# Nanobody mutations against prefoldin subunit beta

The target is prefoldin subunit beta from Candidatus Aenigmatarchaeota archaeon.

Target sequence: MMTDQEQAQLVGQAQSYQQQMQNFMVQKETLNMQLMEVKKAIEDLEGTNDAEVYKISGPLLIKTKQADAQKELKEKQELLEARVKNIDKKETQIKEKIEEIREKLTKGSGASAG

Starting nanobody, numbered sequentially along the chain: QVQLVESGGGLVQPGGSLRLSCAASGFTLEFYNNYWVRQAPGKGPEWLSHMSDFDGSTKYTDSVKGRFTISRDNAKNTLYLQMNSLKPDDTAVYYCVAGDDEDGGQQYWGQGTQVTVSS

A model of the two together, with the target as the first chain:
């Protein structure tokens, strides 16, 4: 039988994992929005024949070559995709930990079909 | 409540060894990049060692490579720094840091532990 202290500790662990899950879900949403913006920019860039484009850098508009802009955007796309994939891995790990805790709490209740 | 607590610092003679610990609560070290950072008197922070949140791989700055070893015990949610062959130049406050890569990600810092290597 699980003590009240042990049960409270497990509940606290599950709450911590749930909070971390929520934080990663919010982070992933932000990354996916950035990824969508980058993909749209790449699509628009591919639809133009202009050799030069403008890049916003803080308060400045900086003239840059289309090829350089395309390379920069594709590199950013790859970085964002890798970060999303890493968050997916963490979310999977957290879901597994929460389920393990749920099983311990259910087993500790002493339920019997008997 | 998120917390990082360093311990294991102290006074040691040159050539000696120390093992620093960093206990985390309120979050899981394994999900973040883990670092050791030190700050010597009158100097800026020096990022000594990194353990990757991706695959757990480790990297070191040249000044400590071969002498210091970063490790983590996931069951205890504790990060370690084994420091061997200590030199007076290693005298500093040592901090445990956990967080995401750049881009304004979440970053947690401990209070620091003092290491003094007297010659």
């Amino acid at each position: 039988m699980m003590t009240d202290q042990e049960q409270a500790q497990l509940v606290g662990q599950a709450q911590s994992y749930q909070q971390q899950m929520q934080n990663f879900m919010v982070q992933k949403e932000t990354l996916n929005m950035q990824l969508m913006e980058v993909k749209k920019a790449i699509e628009d860039l591919e639809g133009t024949n202009d050799a030069e484009v403008y890049k916003i850098s803080g308060p400045l508009l900086i003239k840059t070559k289309q090829a350089d802009a395309q390379k920069e955007l594709k590199e950013k796309q790859e970085l964002l995709e890798a970060r999303v994939k890493n968050i997916d891995k963490k979310e999977t790990q957290i879901k597994e930990k929460i389920e393990e805790i749920r099983e311990k709490l259910t087993k500790g209740s002493g339920a019997s079909a008997g | 409540q998120v917390q990082l607590v360093e311990s294991g610092g102290g006074l040691v003679q040159p050539g000696g060894s120390l093992r620093l610990s960093c206990a985390a609560s309120g979050f899981t070290l394994e999900f973040y990049n883990n670092y050791w950072v030190r700050q010597a008197p009158g100097k800026g922070p020096e990022w000594l060692s990194h353990m990757s949140d991706f695959d757990g791989s480790t990297k070191y700055t040249d000044s400590v490579k071969g002498r210091f070893t970063i490790s983590r015990d996931n069951a205890k949610n504790t990060l370690y720094l084994q420091m061997n062959s200590l030199k007076p130049d290693d005298t500093a406050v040592y901090y445990c840091v956990a967080g995401d890569d750049e881009d304004g990600g979440q970053q947690y810092w401990g209070q620091g532990t003092q290491v003094t290597v007297s010659s």

All structures and binding outcomes here come from computation rather than experiment.

## Tyrosine 108 to phenylalanine

The nanobody's Tyr108, in CDR3, has no stable contact with the target. Removing its hydroxyl leaves predicted binding essentially unchanged, so the starting design remains the current lead. Phe108 makes no lasting contact either.

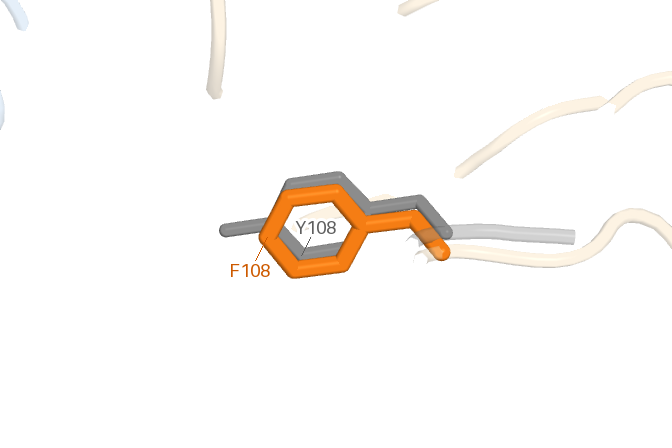
Tyrosine 108 to phenylalanine, with the old side chain gray and the new one orange; target residues, blue in these close-ups, are too distant to appear. Each close-up shows one of several predicted models, with close polar atoms joined by dashes; some don't hold up in repeat predictions, and the text doesn't count them.

## Aspartate 53 to serine

In CDR2, Asp53 forms a salt bridge with the target's Lys90. Serine is predicted to weaken binding. It only grazes target Asn86 and Lys90, and the lost charge pairing is the likely cost.

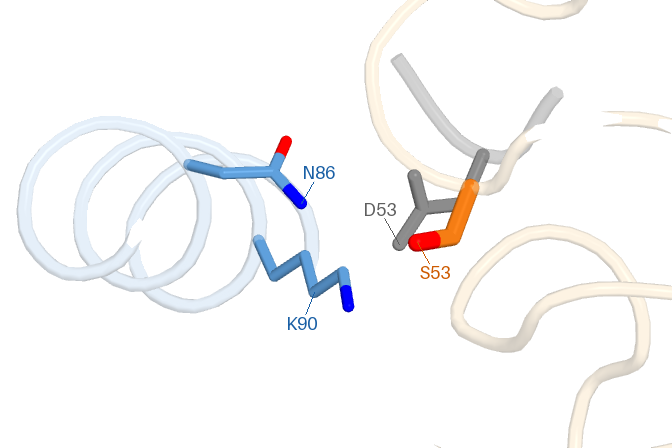
Aspartate 53 to serine, with target Asn86 and Lys90.

## Phenylalanine 27 to methionine, phenylalanine 31 to tryptophan

Both positions are in CDR1. Phe27 brushes the target's Ser16 and Gln20. Phe31 rests against target Tyr17, Phe24, Lys90, Gln93 and Ile94, and its backbone hydrogen-bonds to Lys90.

The pair is predicted to boost binding, and this variant becomes the current lead. Trp31 keeps those contacts and adds a hydrogen bond to Gln93, while the Met27 backbone bonds to Tyr17. Target Gln20 now bonds to the nanobody's Gly26 and Tyr32 instead of Thr28, and the nanobody's Gln1 gains a backbone bond to target Gly12. Tryptophan's broad ring and polar NH plausibly suit this partly hydrophobic patch, but either mutation could be responsible.

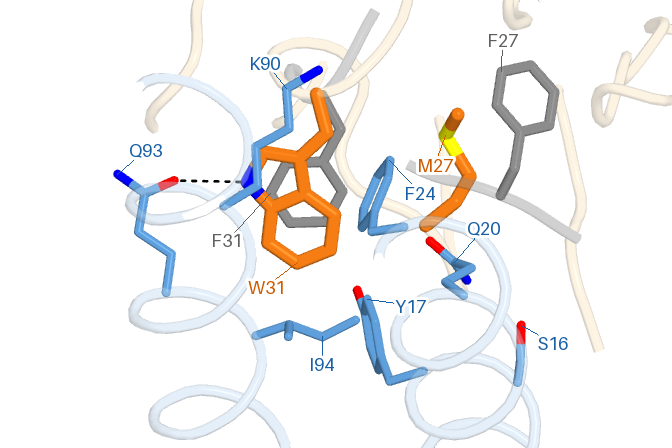
Phenylalanine 27 to methionine and phenylalanine 31 to tryptophan, with target residues including Tyr17, Phe24 and Gln93.

## Glycine 26 to leucine, tryptophan 31 to serine

The backbone of CDR1's Gly26 bonds to target Ser16 and Gln20, while Trp31 covers the patch around Phe24. This variant is predicted to diminish binding. Leu26 keeps the backbone bonds and reaches target Gln13, though the nanobody's Gln1 loses its bond. Ser31 retains the hydrogen bonds but packs only against Phe24, suggesting that polar contacts cannot replace the ring's coverage.

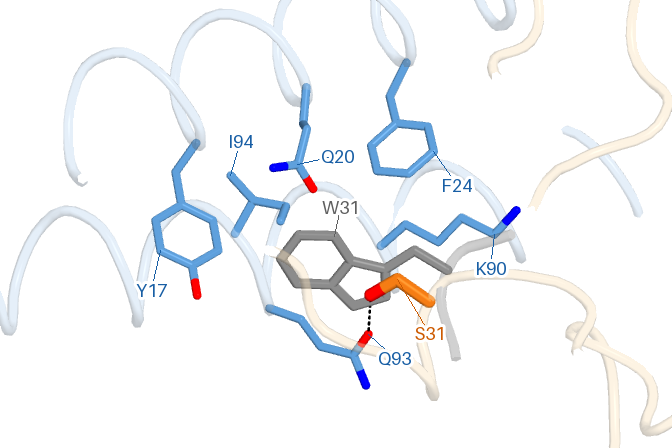
Tryptophan 31 to serine, with target residues including Tyr17, Phe24 and Ile94.

## Threonine 28 to lysine, tryptophan 31 to proline

CDR1's Thr28 lightly touches target Tyr17 and Gln20, near the patch under Trp31. Together, lysine and proline are predicted to weaken binding sharply, and no reliable binding pose emerges. Proline removes the ring and restricts the backbone, which may disrupt the loop, though lysine could also contribute.

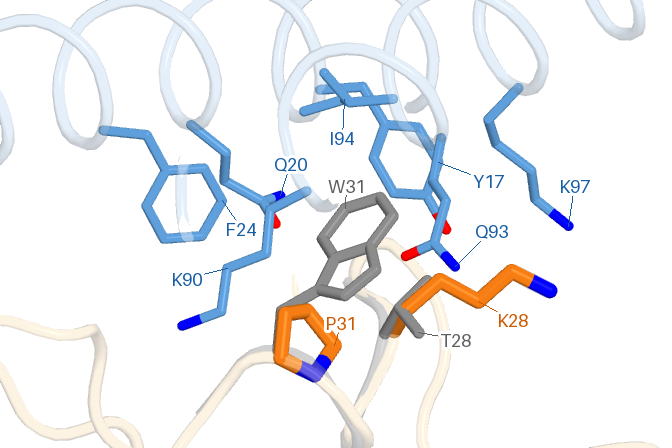
Threonine 28 to lysine and tryptophan 31 to proline, overlaid on the current lead's pose with target Tyr17, Phe24 and Lys97.

## Glycine 26 to serine, aspartate 53 to serine

In the current lead, Gly26 bonds to target Ser16 and Gln20, and Asp53 pairs with both Arg83 and Lys90. The two serines are predicted to diminish binding. Ser26 keeps only the Ser16 bond, and Ser53 forms neither salt bridge. Since serine at 53 was unfavorable alone, it probably explains at least part of the loss.

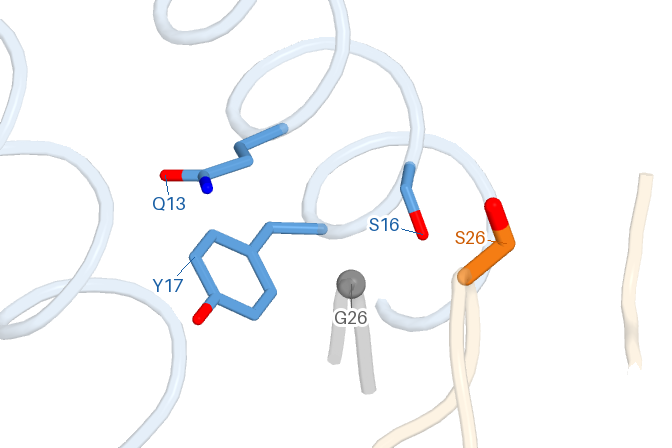
Glycine 26 to serine, with target Gln13, Ser16 and Tyr17.

## Aspartate 53 to asparagine, tyrosine 108 to histidine

Asp53 bridges to target Arg83 and Lys90, whereas Tyr108 just skims Gln20. The variant is predicted to weaken binding. Asn53 loses both salt bridges, His108 has no steady partner, and several CDR1 contacts shift. Asparagine is close to aspartate in shape, which points to the missing charge.

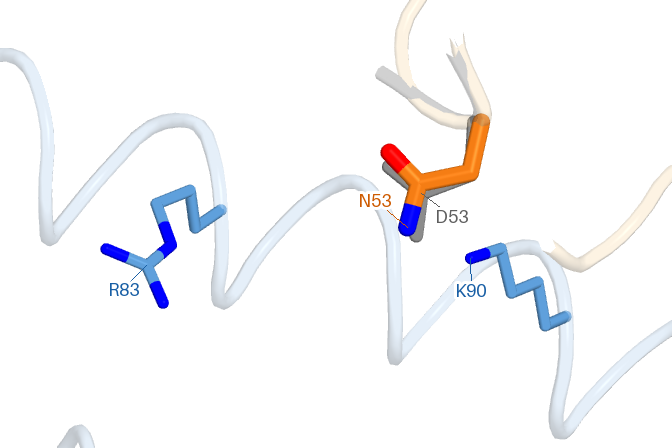
Aspartate 53 to asparagine, with target Arg83 and Lys90.

## Tryptophan 31 to tyrosine, glutamine 106 to aspartate

Trp31 spans the target from Tyr17 to Ile94, and CDR3's Gln106 grazes target Asn23. These mutations are predicted to diminish binding. Asp106 gains a hydrogen bond to Asn23, but Tyr31 gives up the Tyr17 packing and the Gln93 hydrogen bond. The smaller ring may fit less fully, although its effect is not isolated.

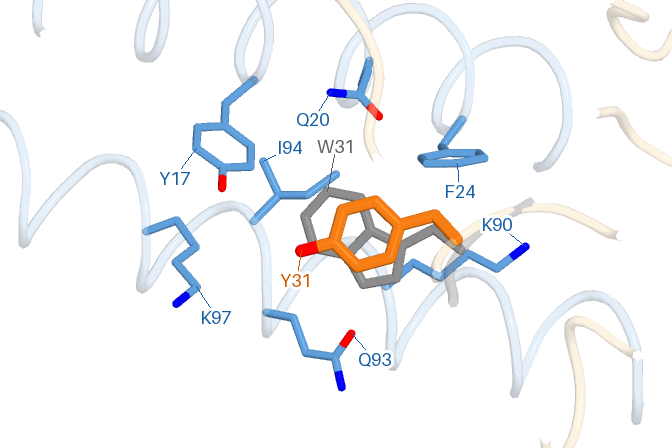
Tryptophan 31 to tyrosine, with target residues including Tyr17, Phe24 and Gln93.

## Aspartate 53 to asparagine, phenylalanine 54 to tyrosine

Beside the salt-bridging Asp53, the nanobody's Phe54 lies against target Leu79, Ala82 and Arg83. Changing both is predicted to weaken binding greatly, leaving the placement of the nanobody uncertain. Losing the charge while adding a hydroxyl near a nonpolar surface may undermine both CDR2 anchors.

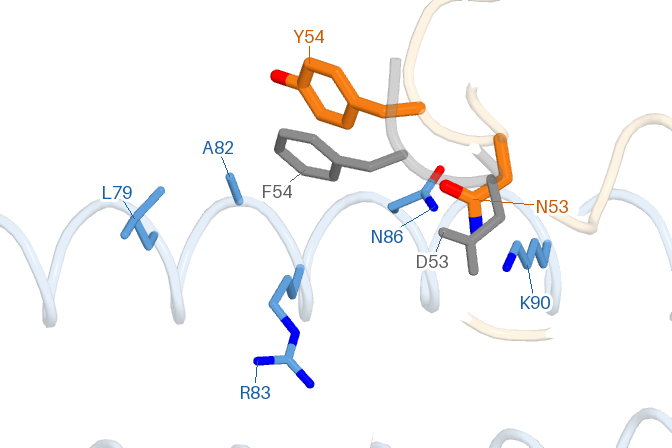
Aspartate 53 to asparagine and phenylalanine 54 to tyrosine, with target Leu79, Arg83 and Lys90.

## Aspartate 100 to methionine, glycine 105 to lysine

In CDR3, Asp100 hydrogen-bonds to target Gln27, and Gly105 has no stable partner. This variant is predicted to strengthen binding and takes over as the current lead. Met100 settles against target Asn23, Phe24 and Gln27, although a few contacts elsewhere lapse, including the Gly26 bond to target Ser16. A flexible hydrophobic chain probably suits Phe24 better than a carboxylate does. Lys105 makes no steady contact, but an indirect contribution remains possible.

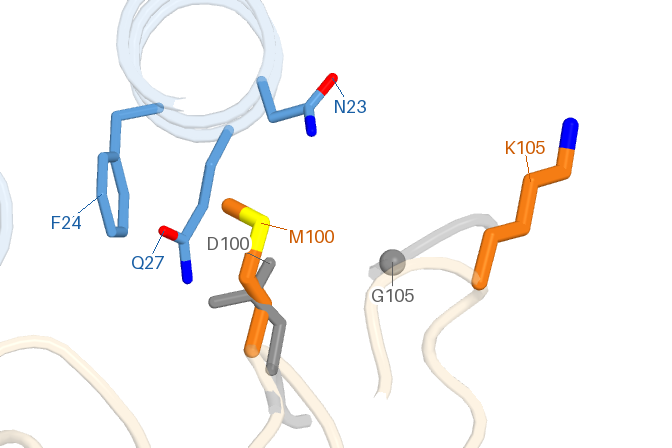
Aspartate 100 to methionine and glycine 105 to lysine, with target Asn23, Phe24 and Gln27.

## Tryptophan 31 to phenylalanine, tyrosine 32 to methionine

Trp31 and its neighbor Tyr32 both contact target Phe24, and Tyr32 also hydrogen-bonds to Gln20. The double mutation is predicted to diminish binding severely, with no dependable pose. The starting design accommodated Phe31, so suspicion falls on losing Tyr32's ring and hydroxyl, or on the combination.

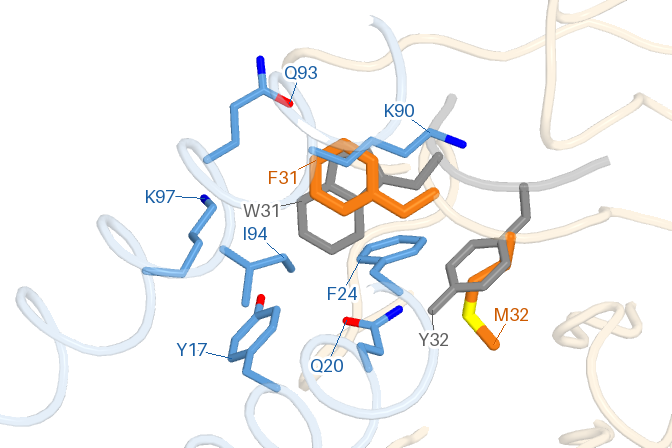
Tryptophan 31 to phenylalanine and tyrosine 32 to methionine, with target residues including Gln20 and Phe24.

## Phenylalanine 54 to tyrosine, glutamine 106 to aspartate

Phe54 now rests on target Leu79, Ala82, Arg83 and Asn86, while Gln106 brushes Asn23. The variant is predicted to weaken binding. Tyr54 loses Leu79, and Asp106 still only brushes Asn23. The hydroxyl may be unwelcome beside leucine, but Asp106 has now appeared in two unfavorable variants and may share the cost.

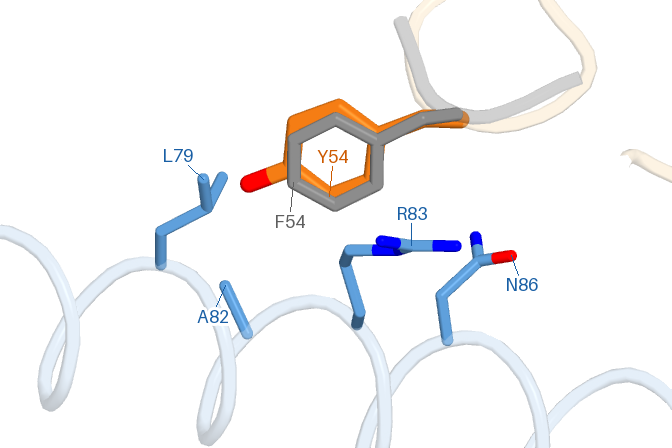
Phenylalanine 54 to tyrosine, with target Leu79, Ala82, Arg83 and Asn86.

## Aspartate 53 to leucine, phenylalanine 54 to leucine

Asp53 pairs with target Lys90, and Phe54 covers the stretch from Leu79 to Asn86. Two leucines are predicted to diminish binding drastically, and the complex has no trustworthy arrangement. Hydrophobicity alone apparently cannot replace a charge and a flat ring.

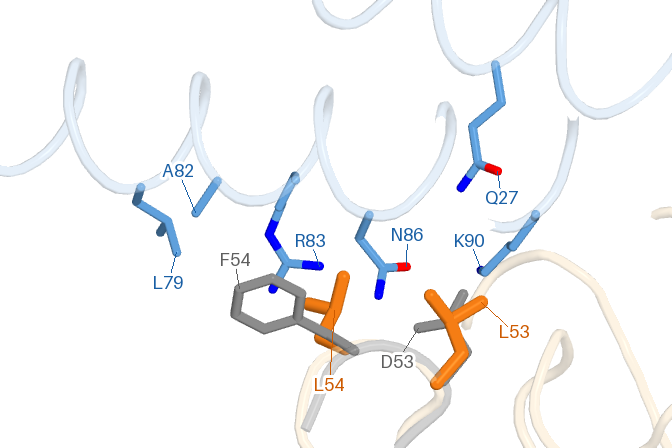
Aspartate 53 to leucine and phenylalanine 54 to leucine, overlaid on the current lead's pose with target Leu79, Arg83 and Lys90.

## Tyrosine 32 to histidine, tyrosine 108 to tryptophan

Tyr32 bonds to target Gln20 and leans on Phe24, while Tyr108 skims Gln20. These mutations are predicted to weaken binding substantially. Yet His32 keeps both interactions, Trp108 packs against Gln20, and the nanobody's Met100 shifts from Gln27 to Gln20. The contacts do not explain so large a drop.

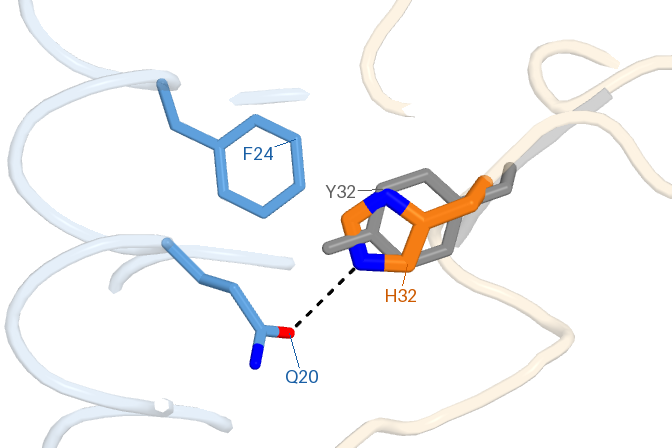
Tyrosine 32 to histidine, with target Gln20 and Phe24.

## Tryptophan 31 to threonine, phenylalanine 54 to serine

Trp31 covers the patch around target Phe24, and Phe54 the one around Ala82. Shrinking both is predicted to diminish binding greatly. Thr31 holds only Phe24 and Lys90, and Ser54 merely grazes target Lys89. New hydrogen bonds elsewhere seem unable to offset the lost aromatic packing.

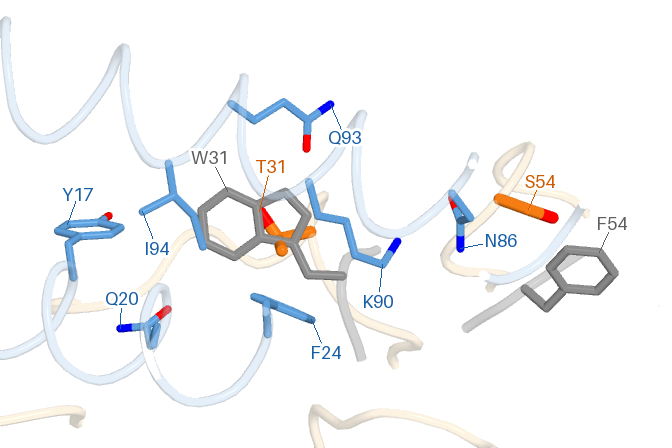
Tryptophan 31 to threonine and phenylalanine 54 to serine, with target residues including Phe24, Asn86 and Lys90.

## Aspartate 53 to glutamate, glutamine 106 to histidine

Asp53 pairs with target Lys90, and Gln106 lightly touches Asn23. This variant is predicted to weaken binding sharply. Glu53 preserves the salt bridge, but the nanobody's Phe54 loses target Leu79 and Arg83, and His106 has no stable contact. The longer acid may displace CDR2, though histidine could also matter.

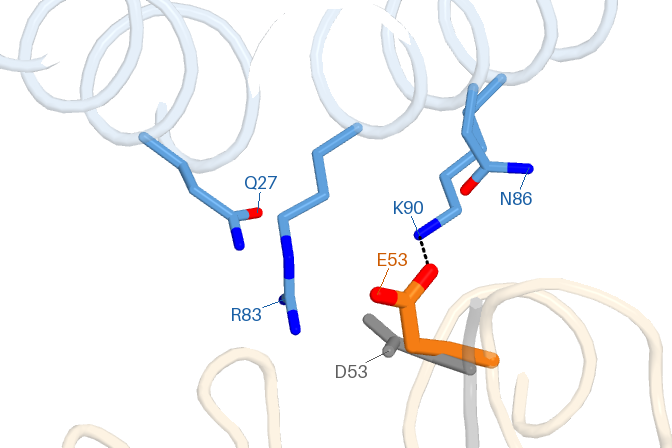
Aspartate 53 to glutamate, with target Gln27, Arg83, Asn86 and Lys90.

## Glycine 104 to asparagine

CDR3's Gly104 has no lasting target contact. With asparagine, predicted binding stays about level, and the current lead is retained. Asn104 likewise finds no partner.

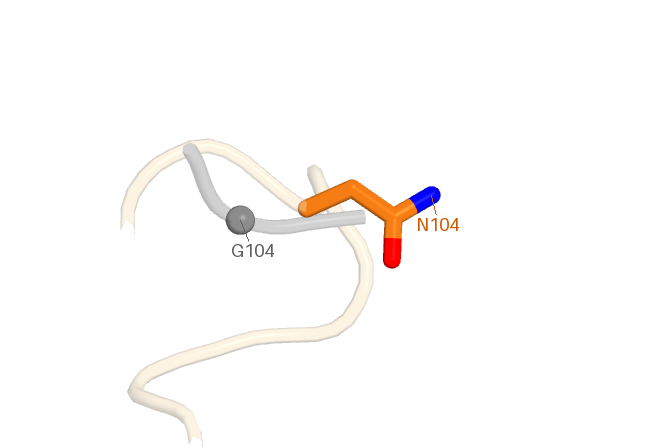
Glycine 104 to asparagine, with no target residue near enough to draw.

## Threonine 28 to leucine

By now, CDR1's Thr28 has no steady contact with the target. Leucine is predicted to boost binding, making this variant the current lead. Leu28 only grazes target Gln93, which hardly explains the gain.

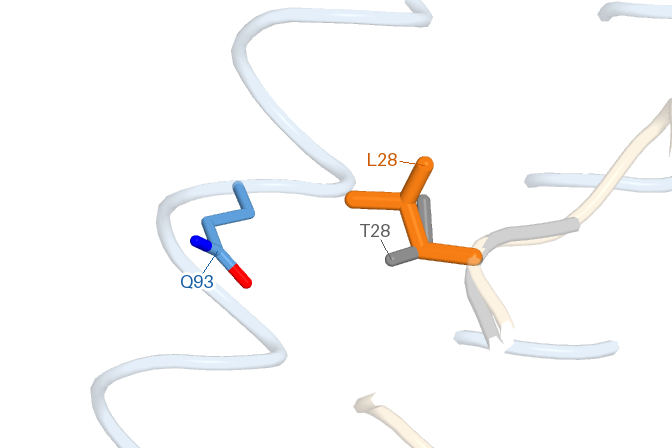
Threonine 28 to leucine, with target Gln93.

## The resulting design

The best design overall carries Met27, Leu28, Trp31, Met100 and Lys105, and together they are predicted to strengthen binding greatly over the start. Its modelled pose is well defined.

Final sequence: QVQLVESGGGLVQPGGSLRLSCAASGMLLEWYNNYWVRQAPGKGPEWLSHMSDFDGSTKYTDSVKGRFTISRDNAKNTLYLQMNSLKPDDTAVYYCVAGMDEDGKQQYWGQGTQVTVSS

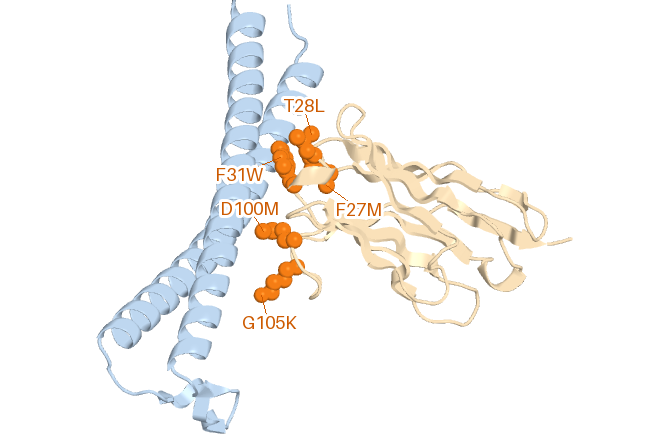
The final complex, with the target pale blue, the nanobody pale orange and the mutated side chains as orange spheres.

## What the target favors

On this helical surface, the predictions favor a large aromatic at nanobody position 31, preferably tryptophan, covering target Tyr17, Phe24, Lys90, Gln93 and Ile94. Tyrosine at 32 and methionine at 100 also pack around Phe24. In CDR2, they favor aspartate at 53 opposite Lys90, and phenylalanine at 54 against Leu79, Ala82, Arg83 and Asn86.

At the edges, the nanobody's Gly26 backbone and Tyr32 bond to target Gln20, its Gln106 bonds to Asn23, and its Gln1 rests on Gly12 and Ser16. Leucine is preferred to threonine at 28, while Asn104 and Phe108 appear neutral.

The predictions argue against shrinking the rings at 31 and 54, replacing Tyr32, or neutralizing or lengthening Asp53, although most of this evidence comes from paired mutations. An added hydrogen bond or a preserved salt bridge does not ensure better predicted binding when the surrounding packing is lost.